Student: The target is a bacterial DUF695 domain-containing protein: MPNTVVEIHVPLVATPGLTEDEYAFPWIEDVGDFLADLDEQGDVQEYDDGEEYGEVYVFFITGTREEVLLAVASRVAALDGVPAGAFAMVTDDDAEEFGMGRRVDLPLPAGQDG

The starting antibody Fv is: VH: EVQLQQSGAELVRPGALVKLSCKASGFRSRSLDSHWVKQRPEQGLELIGWIRLVLGEIIYDPKFQDKASITADTSSNTAYLQLSSLTSEDTAVYYCARKIPYFRLYWGQGTTLTVSS VL: DIKMTQSPSSMSASLGESVTITCKASRDIEYKISWYQQKPWKSPKTLIYYADKLEDGVPSRFSGSGSGQDYSLTISSLESDDTATYYCLQLKYSLYTFGSGTKLELK

Structure prediction before any mutation:
Amino acid sequence: MPNTVVEIHVPLVATPGLTEDEYAFPWIEDVGDFLADLDEQGDVQEYDDGEEYGEVYVFFITGTREEVLLAVASRVAALDGVPAGAFAMVTDDDAEEFGMGRRVDLPLPAGQDG
Amino acid sequence: EVQLQQSGAELVRPGALVKLSCKASGFRSRSLDSHWVKQRPEQGLELIGWIRLVLGEIIYDPKFQDKASITADTSSNTAYLQLSSLTSEDTAVYYCARKIPYFRLYWGQGTTLTVSS
Amino acid sequence: DIKMTQSPSSMSASLGESVTITCKASRDIEYKISWYQQKPWKSPKTLIYYADKLEDGVPSRFSGSGSGQDYSLTISSLESDDTATYYCLQLKYSLYTFGSGTKLELK
Repeated sequence: MPNTVVEIHVPLVATPGLTEDEYAFPWIEDVGDFLADLDEQGDVQEYDDGEEYGEVYVFFITGTREEVLLAVASRVAALDGVPAGAFAMVTDDDAEEFGMGRRVDLPLPAGQDG
Repeated sequence: EVQLQQSGAELVRPGALVKLSCKASGFRSRSLDSHWVKQRPEQGLELIGWIRLVLGEIIYDPKFQDKASITADTSSNTAYLQLSSLTSEDTAVYYCARKIPYFRLYWGQGTTLTVSS
Repeated sequence: DIKMTQSPSSMSASLGESVTITCKASRDIEYKISWYQQKPWKSPKTLIYYADKLEDGVPSRFSGSGSGQDYSLTISSLESDDTATYYCLQLKYSLYTFGSGTKLELK
């Protein structure tokens, strides 16, 4: 059985109020730090460094059950400064290309027993 | 069809400056993230550095920090490697490569640079 | 700084034999390694990524294995077309690092 991979697609939206001399997407590093901390604790595994994809930036996690991966993706969508409109794509490590699989809008509904 | 199309072979004199290009097309991802790799004749592969525009990152191997300048132009979907103060040690094939999921490189065809007096 | 120690630097083998090329990383790279085949005057071609995953279009006689710091590429049932130089690449840490290469020649 292939391992589940969850792709976290976040609209590539610049943080409001920044000047043109400031880095536009500080939330990318914030999400990266959040996921790296969870990886270090053994809660998830980062499956790639992240990737610009059209009008989104994509983060990749694996290493545990789908339900746990989706909960982590929902927490990413709720992090301060992360643009609205994030969604997950549920796929696996046999996929040759990302952006495929089952779409799940984020954040997950409160109290969802999925 | 995905492609990294690199500019043509260059023959230049010592002390000159050259700018090599790498145009991306056909990728589903529209990233201009670009890695540059040097290979001297009959030698191994050496990373020069990379650019990741969305992350605001340009990273160089220390050996190339005073030799190489990596840039990208989003309007033309093209990344560039500029090499300065050329010597015979710079005679090599230069590859552009793009890191793609999951932890692998997609390679351009290479550009041969010959530095000769 | 991550060192990738690739062995052997060269080898000769006969058609139909099996060979193994190894790469040892100076730190745990967590399966973030890829293997490339390069023929003269050609760009490198991906064989294996994420330690053991076969690139599309690559024959299944190529396989990868390993964990932690120790990884290998195995080529079974060697064919004349396998004459090439092989490289590993670690992608866990910044300043991705290539192994020094293994030149494989068929007898």

Where does it sit?

Tutor: On an acidic stretch of the target from Glu46 to Glu52, flanked by Tyr53, Tyr57, Phe60 and Phe98. Numbering is sequential along each chain, and binder residues are labelled heavy or light. Every structure and change in binding here is computed, not measured.

Student: Heavy Lys99 forms a salt bridge with target Asp48. What does heavy Lys99Asp do?

Tutor: Predicted affinity decreases sharply, and no reliable pose emerges. A negative charge is probably repelled by this acidic stretch.

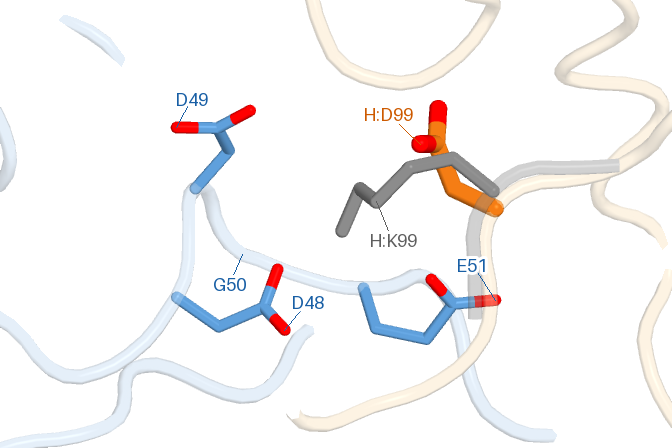
Heavy Lys99Asp overlaid on the earlier pose near target Asp48 and Asp49, with the old side chain gray, the new orange and target residues blue. Here and below, any dashes link polar atoms that lie close in one sampled model; the text follows the consensus of the predictions, so the two can differ.

Student: And heavy Ser31Asn? The serine grazes target Glu51 and Glu52.

Tutor: It is a poorer predicted binder. Asparagine packs against Glu52 and hydrogen-bonds to its backbone, so the contacts don't explain the loss.

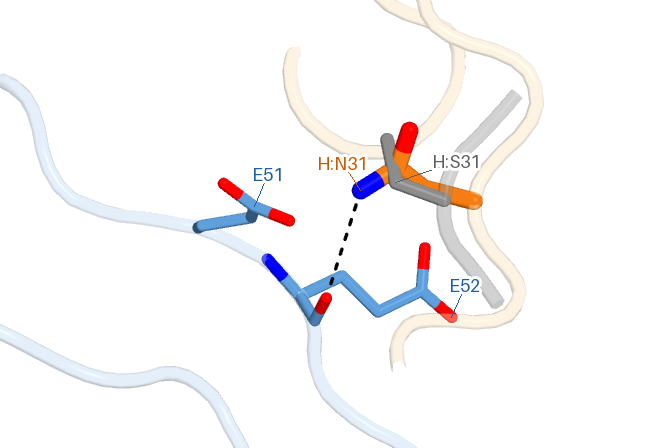
Heavy Ser31Asn beside target Glu51 and Glu52.

Student: Light Tyr96 only brushes target Asp49. What about light Tyr96Leu?

Tutor: Computed binding goes down. Leucine makes no lasting target contact, though heavy Lys99 gains a salt bridge to Asp49. The tyrosine may help support neighbouring loops.

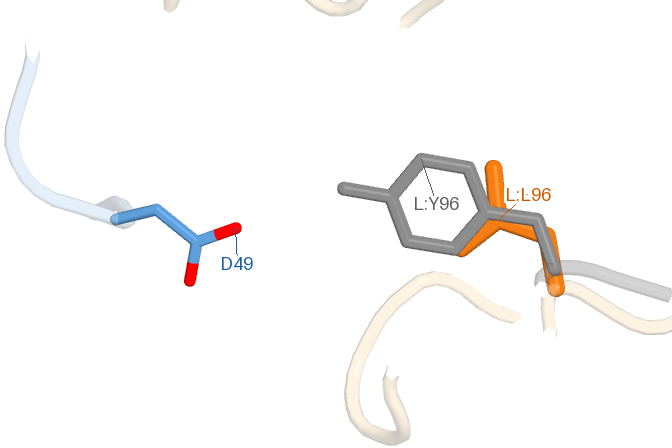
Light Tyr96Leu near target Asp49.

Student: Heavy Arg52 hydrogen-bonds to the target's Gly50 backbone. How does heavy Arg52Met fare?

Tutor: It is predicted to bind far more weakly, with no trustworthy pose. Methionine offers neither a hydrogen-bond donor nor a positive charge, both likely valuable here.

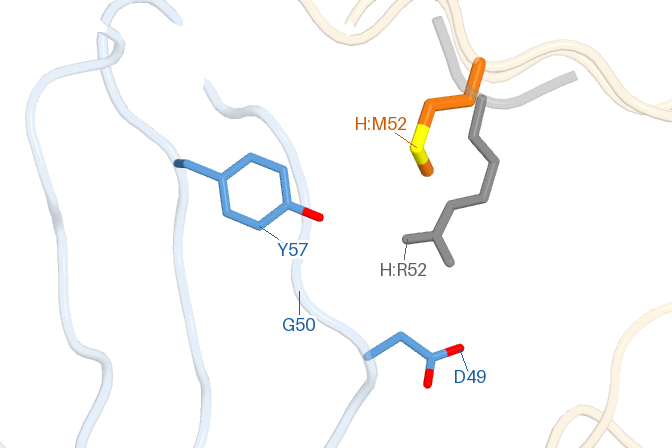
Heavy Arg52Met near target Asp49, Gly50 and Tyr57.

Student: What about heavy Ser29Leu + Pro101Thr + Phe103Gly? On the target, the serine hydrogen-bonds to Glu51 and Glu52, the proline meets Phe98, and the phenylalanine lies against Tyr47 and Asp48.

Tutor: Predicted affinity decreases greatly. Leucine finds no stable partner, threonine touches Glu97 and Phe98, and glycine makes just a backbone hydrogen bond to Asp48. Lost aromatic packing may contribute, but no edit is isolated.

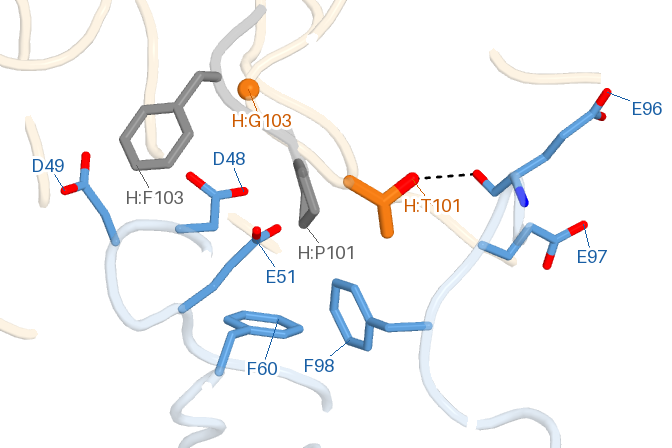
Heavy Pro101Thr + Phe103Gly near target Asp48, Glu97 and Phe98.

Student: Heavy Arg30 hardly reaches target Glu52 and Gly54. What does heavy Arg30Thr do?

Tutor: Computed binding goes up substantially, making this the best design so far. Threonine hydrogen-bonds to the backbones of both residues and nestles against Gly54, while heavy Arg52 gains a salt bridge to target Asp49. A short polar residue apparently lets the loop settle closer.

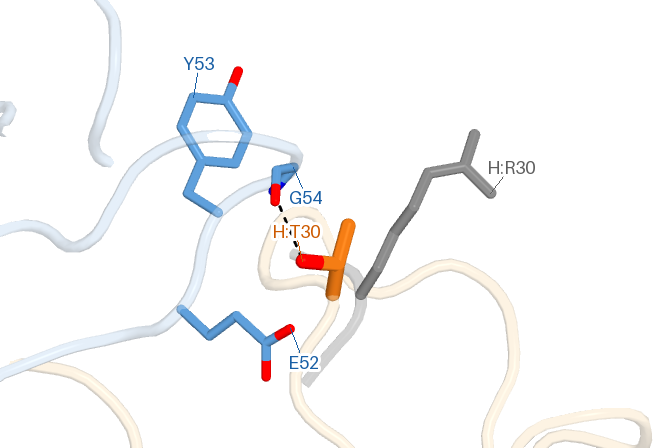
Heavy Arg30Thr beside target Glu52, Tyr53 and Gly54.

Student: Keeping that, what about heavy Arg28Pro + heavy Val54Ile + light Glu30Ser? The arginine engages target Tyr53, Glu97 and Phe98, the valine contacts Leu12, Tyr23, Glu52 and Tyr57, and the glutamate sits near Asp39.

Tutor: Predicted affinity increases, and all three are carried forward. Proline retains only Tyr53, isoleucine additionally reaches Phe25, and serine removes a like charge beside Asp39. Fuller packing and less repulsion could both help, but the credit can't be divided.

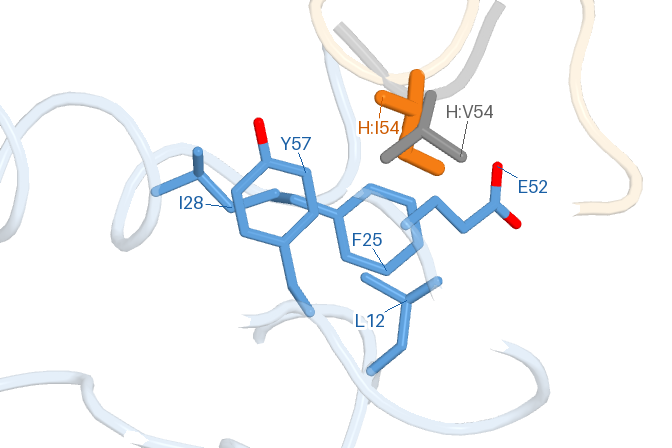
Heavy Val54Ile among target Leu12, Phe25, Glu52 and Tyr57.

Student: And heavy Ser31Arg + heavy Lys99Arg + light Tyr50Lys? The serine now hydrogen-bonds to target Glu52, the lysine pairs with Asp48 and Asp49, and the tyrosine contacts Glu46 and Tyr47.

Tutor: This is a much poorer predicted binder, without a dependable pose. Extra positive charge seems insufficient, perhaps because shape matters too.

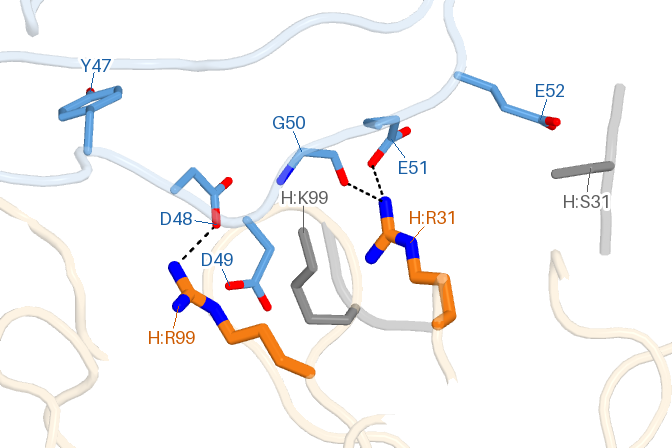
Heavy Lys99Arg + Ser31Arg along target Tyr47 to Glu52.

Student: What of heavy Gly56Pro + heavy Lys99Asp + light Tyr49Leu? Glycine and tyrosine skim target Tyr23 and Tyr47 respectively, and the lysine holds those two aspartates.

Tutor: Computed binding goes down steeply. Proline rests on Tyr23, leucine loses contact, and the new aspartate faces Asp48 and Asp49. That repulsion is the likeliest cause, given the earlier result for this edit alone.

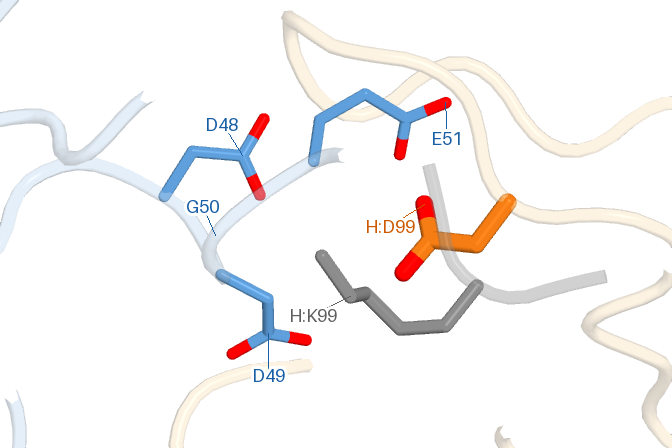
Heavy Lys99Asp beside target Asp48 and Asp49.

Student: Heavy Ile54 sits among target Leu12, Phe25, Glu52 and Tyr57, with a backbone hydrogen bond to Tyr23. What does heavy Ile54Tyr do?

Tutor: It is predicted to bind much more weakly. Of those partners only Tyr23 remains, suggesting the ring is too bulky for the pocket.

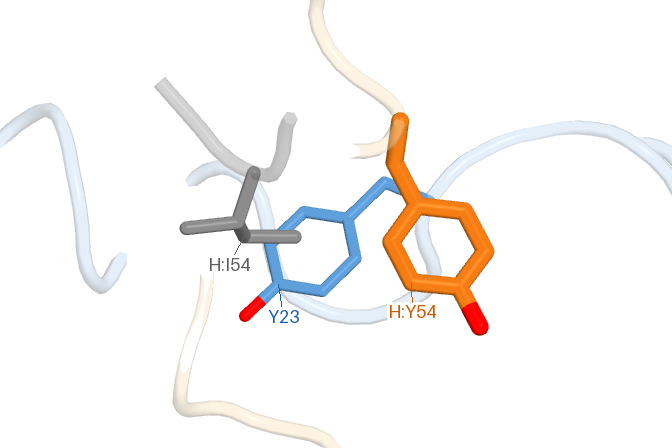
Heavy Ile54Tyr near target Tyr23, with the old binder overlaid on the new pose.

Student: How about heavy Ser31Gly + Leu55Val + Ile100Pro? The serine bonds to target Glu52, the leucine leans on Tyr57, and the isoleucine grazes Asp48.

Tutor: Predicted affinity decreases markedly. Glycine loses the hydrogen bond, valine touches target Ile28 and Tyr57, and proline stays marginal. Heavy Arg52 also loses its salt bridge, so the loops may have shifted.

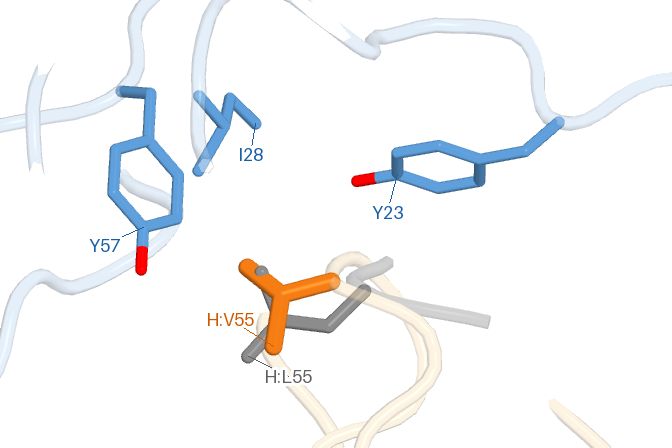
Heavy Leu55Val near target Tyr23, Ile28 and Tyr57.

Student: And heavy Pro28Ile + Ser29Gly + Pro101Arg? Heavy Pro28 meets target Tyr53, the serine brushes Glu51 and Glu52, and heavy Pro101 packs against Asp48, Glu51, Phe60 and Phe98.

Tutor: The result is a far poorer predicted binder. Isoleucine keeps Tyr53 and glycine touches little, while arginine turns toward Glu96, Glu97 and Phe98. Vacating the niche by Phe60 is one plausible cost.

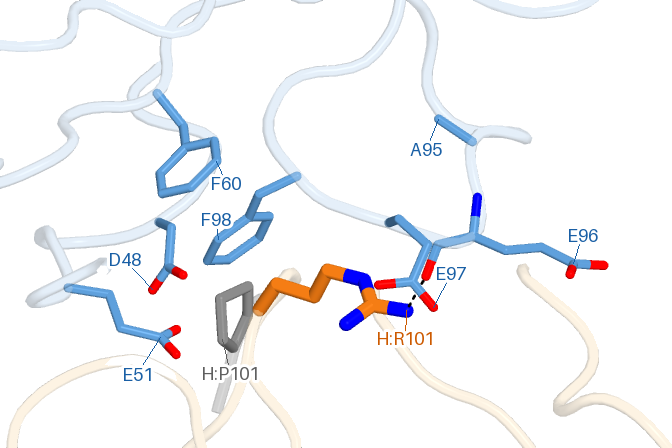
Heavy Pro101Arg near target Phe60, Glu96, Glu97 and Phe98.

Student: What about heavy Ile54Leu + Leu55Val + Ile100His? Those residues respectively fill the pocket by target Phe25, lean on Tyr57 and graze Asp48.

Tutor: Computed binding goes down a long way. Leucine keeps the pocket contacts but loses the Tyr23 hydrogen bond, valine trades Tyr57 for Tyr23, and histidine adds little. The heavy Arg52 salt bridge disappears again, though the responsible edit is unclear.

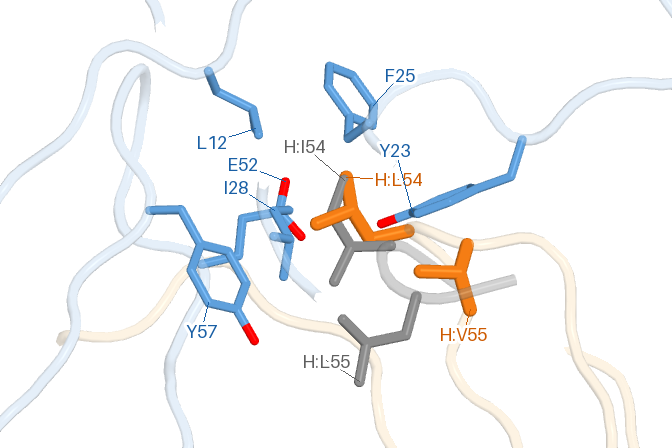
Heavy Ile54Leu + Leu55Val among target Leu12, Tyr23, Phe25 and Tyr57.

Student: And heavy Ser29Phe + Leu55Arg + Tyr102Pro? The serine skims target Glu51 and Glu52, the leucine touches Tyr57, and the tyrosine covers Tyr47 and Phe60.

Tutor: It is predicted to bind more tightly and becomes the best design so far. Phenylalanine packs against Glu51, Tyr53 and Phe98. Arginine hydrogen-bonds to Tyr57 and the Asp49 backbone, and through its own backbone to Tyr23. Proline keeps only Tyr47. Together, the gains seem to outweigh that loss.

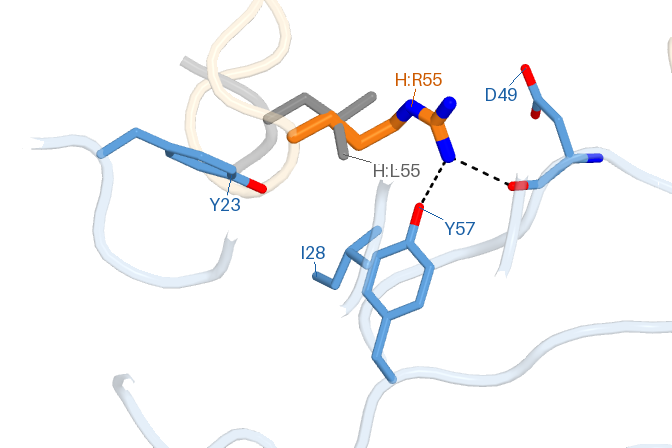
Heavy Leu55Arg near target Tyr23, Asp49 and Tyr57.

Student: Light Ser30 now hydrogen-bonds to target Asp39. What does light Ser30Thr do?

Tutor: Predicted affinity is essentially unchanged, so serine stays. Threonine makes the same bond, suggesting either hydroxyl serves.

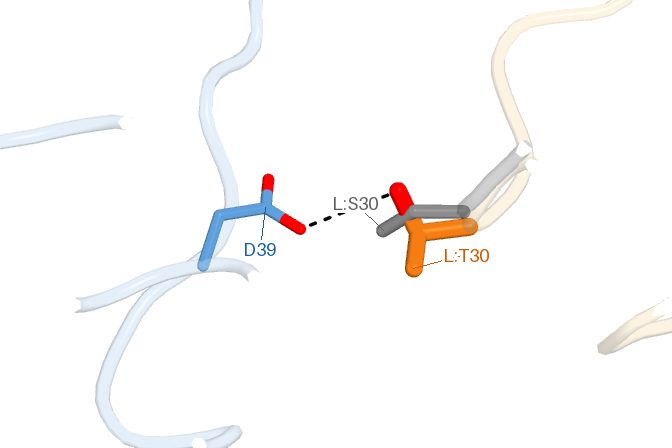
Light Ser30Thr beside target Asp39.

Student: What about heavy Arg55Asn + heavy Phe103Leu + light Tyr50Arg? The arginine links target Tyr23, Asp49 and Tyr57, the phenylalanine spans Tyr47 to Asp49, and the tyrosine engages Gln45 to Tyr47.

Tutor: Predicted affinity decreases sharply. Asparagine touches only Tyr23, leucine only Asp48, and the new arginine only Tyr47. These losses probably add up.

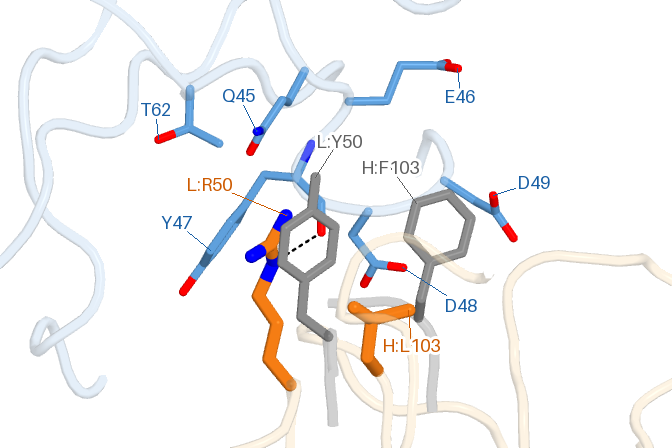
Light Tyr50Arg + heavy Phe103Leu along target Gln45 to Asp49.

Student: Which design is best overall?

Tutor: The one with heavy Arg28Pro + Ser29Phe + Arg30Thr + Val54Ile + Leu55Arg + Tyr102Pro and light Glu30Ser. It is a far better predicted binder than the start, with a confidently modelled interface: VH: EVQLQQSGAELVRPGALVKLSCKASGFPFTSLDSHWVKQRPEQGLELIGWIRLIRGEIIYDPKFQDKASITADTSSNTAYLQLSSLTSEDTAVYYCARKIPPFRLYWGQGTTLTVSS VL: DIKMTQSPSSMSASLGESVTITCKASRDISYKISWYQQKPWKSPKTLIYYADKLEDGVPSRFSGSGSGQDYSLTISSLESDDTATYYCLQLKYSLYTFGSGTKLELK

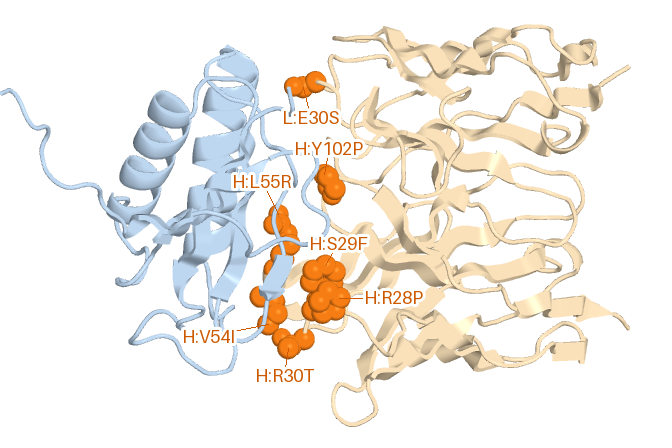
The final complex, with the target pale blue, the binder pale orange and changed side chains as orange spheres.

Student: So what does this target want?

Tutor: The predictions favor positive side chains at heavy 52 and 99 facing target Asp48 and Asp49, small hydroxyl residues at heavy 30 and 31 beside Glu52, and a branched aliphatic residue at heavy 54 in the pocket by Leu12 and Phe25. Light Tyr96 is worth keeping despite its slight contact.

With less certainty, since these changed in groups, they favor heavy Phe29, Arg55 and Pro101, rings at heavy 103 and light 50 against target Tyr47, and a hydroxyl at light 30 by Asp39. They disfavor an acid at heavy 99, methionine at heavy 52, tyrosine at heavy 54, and adding positive charge without regard to fit.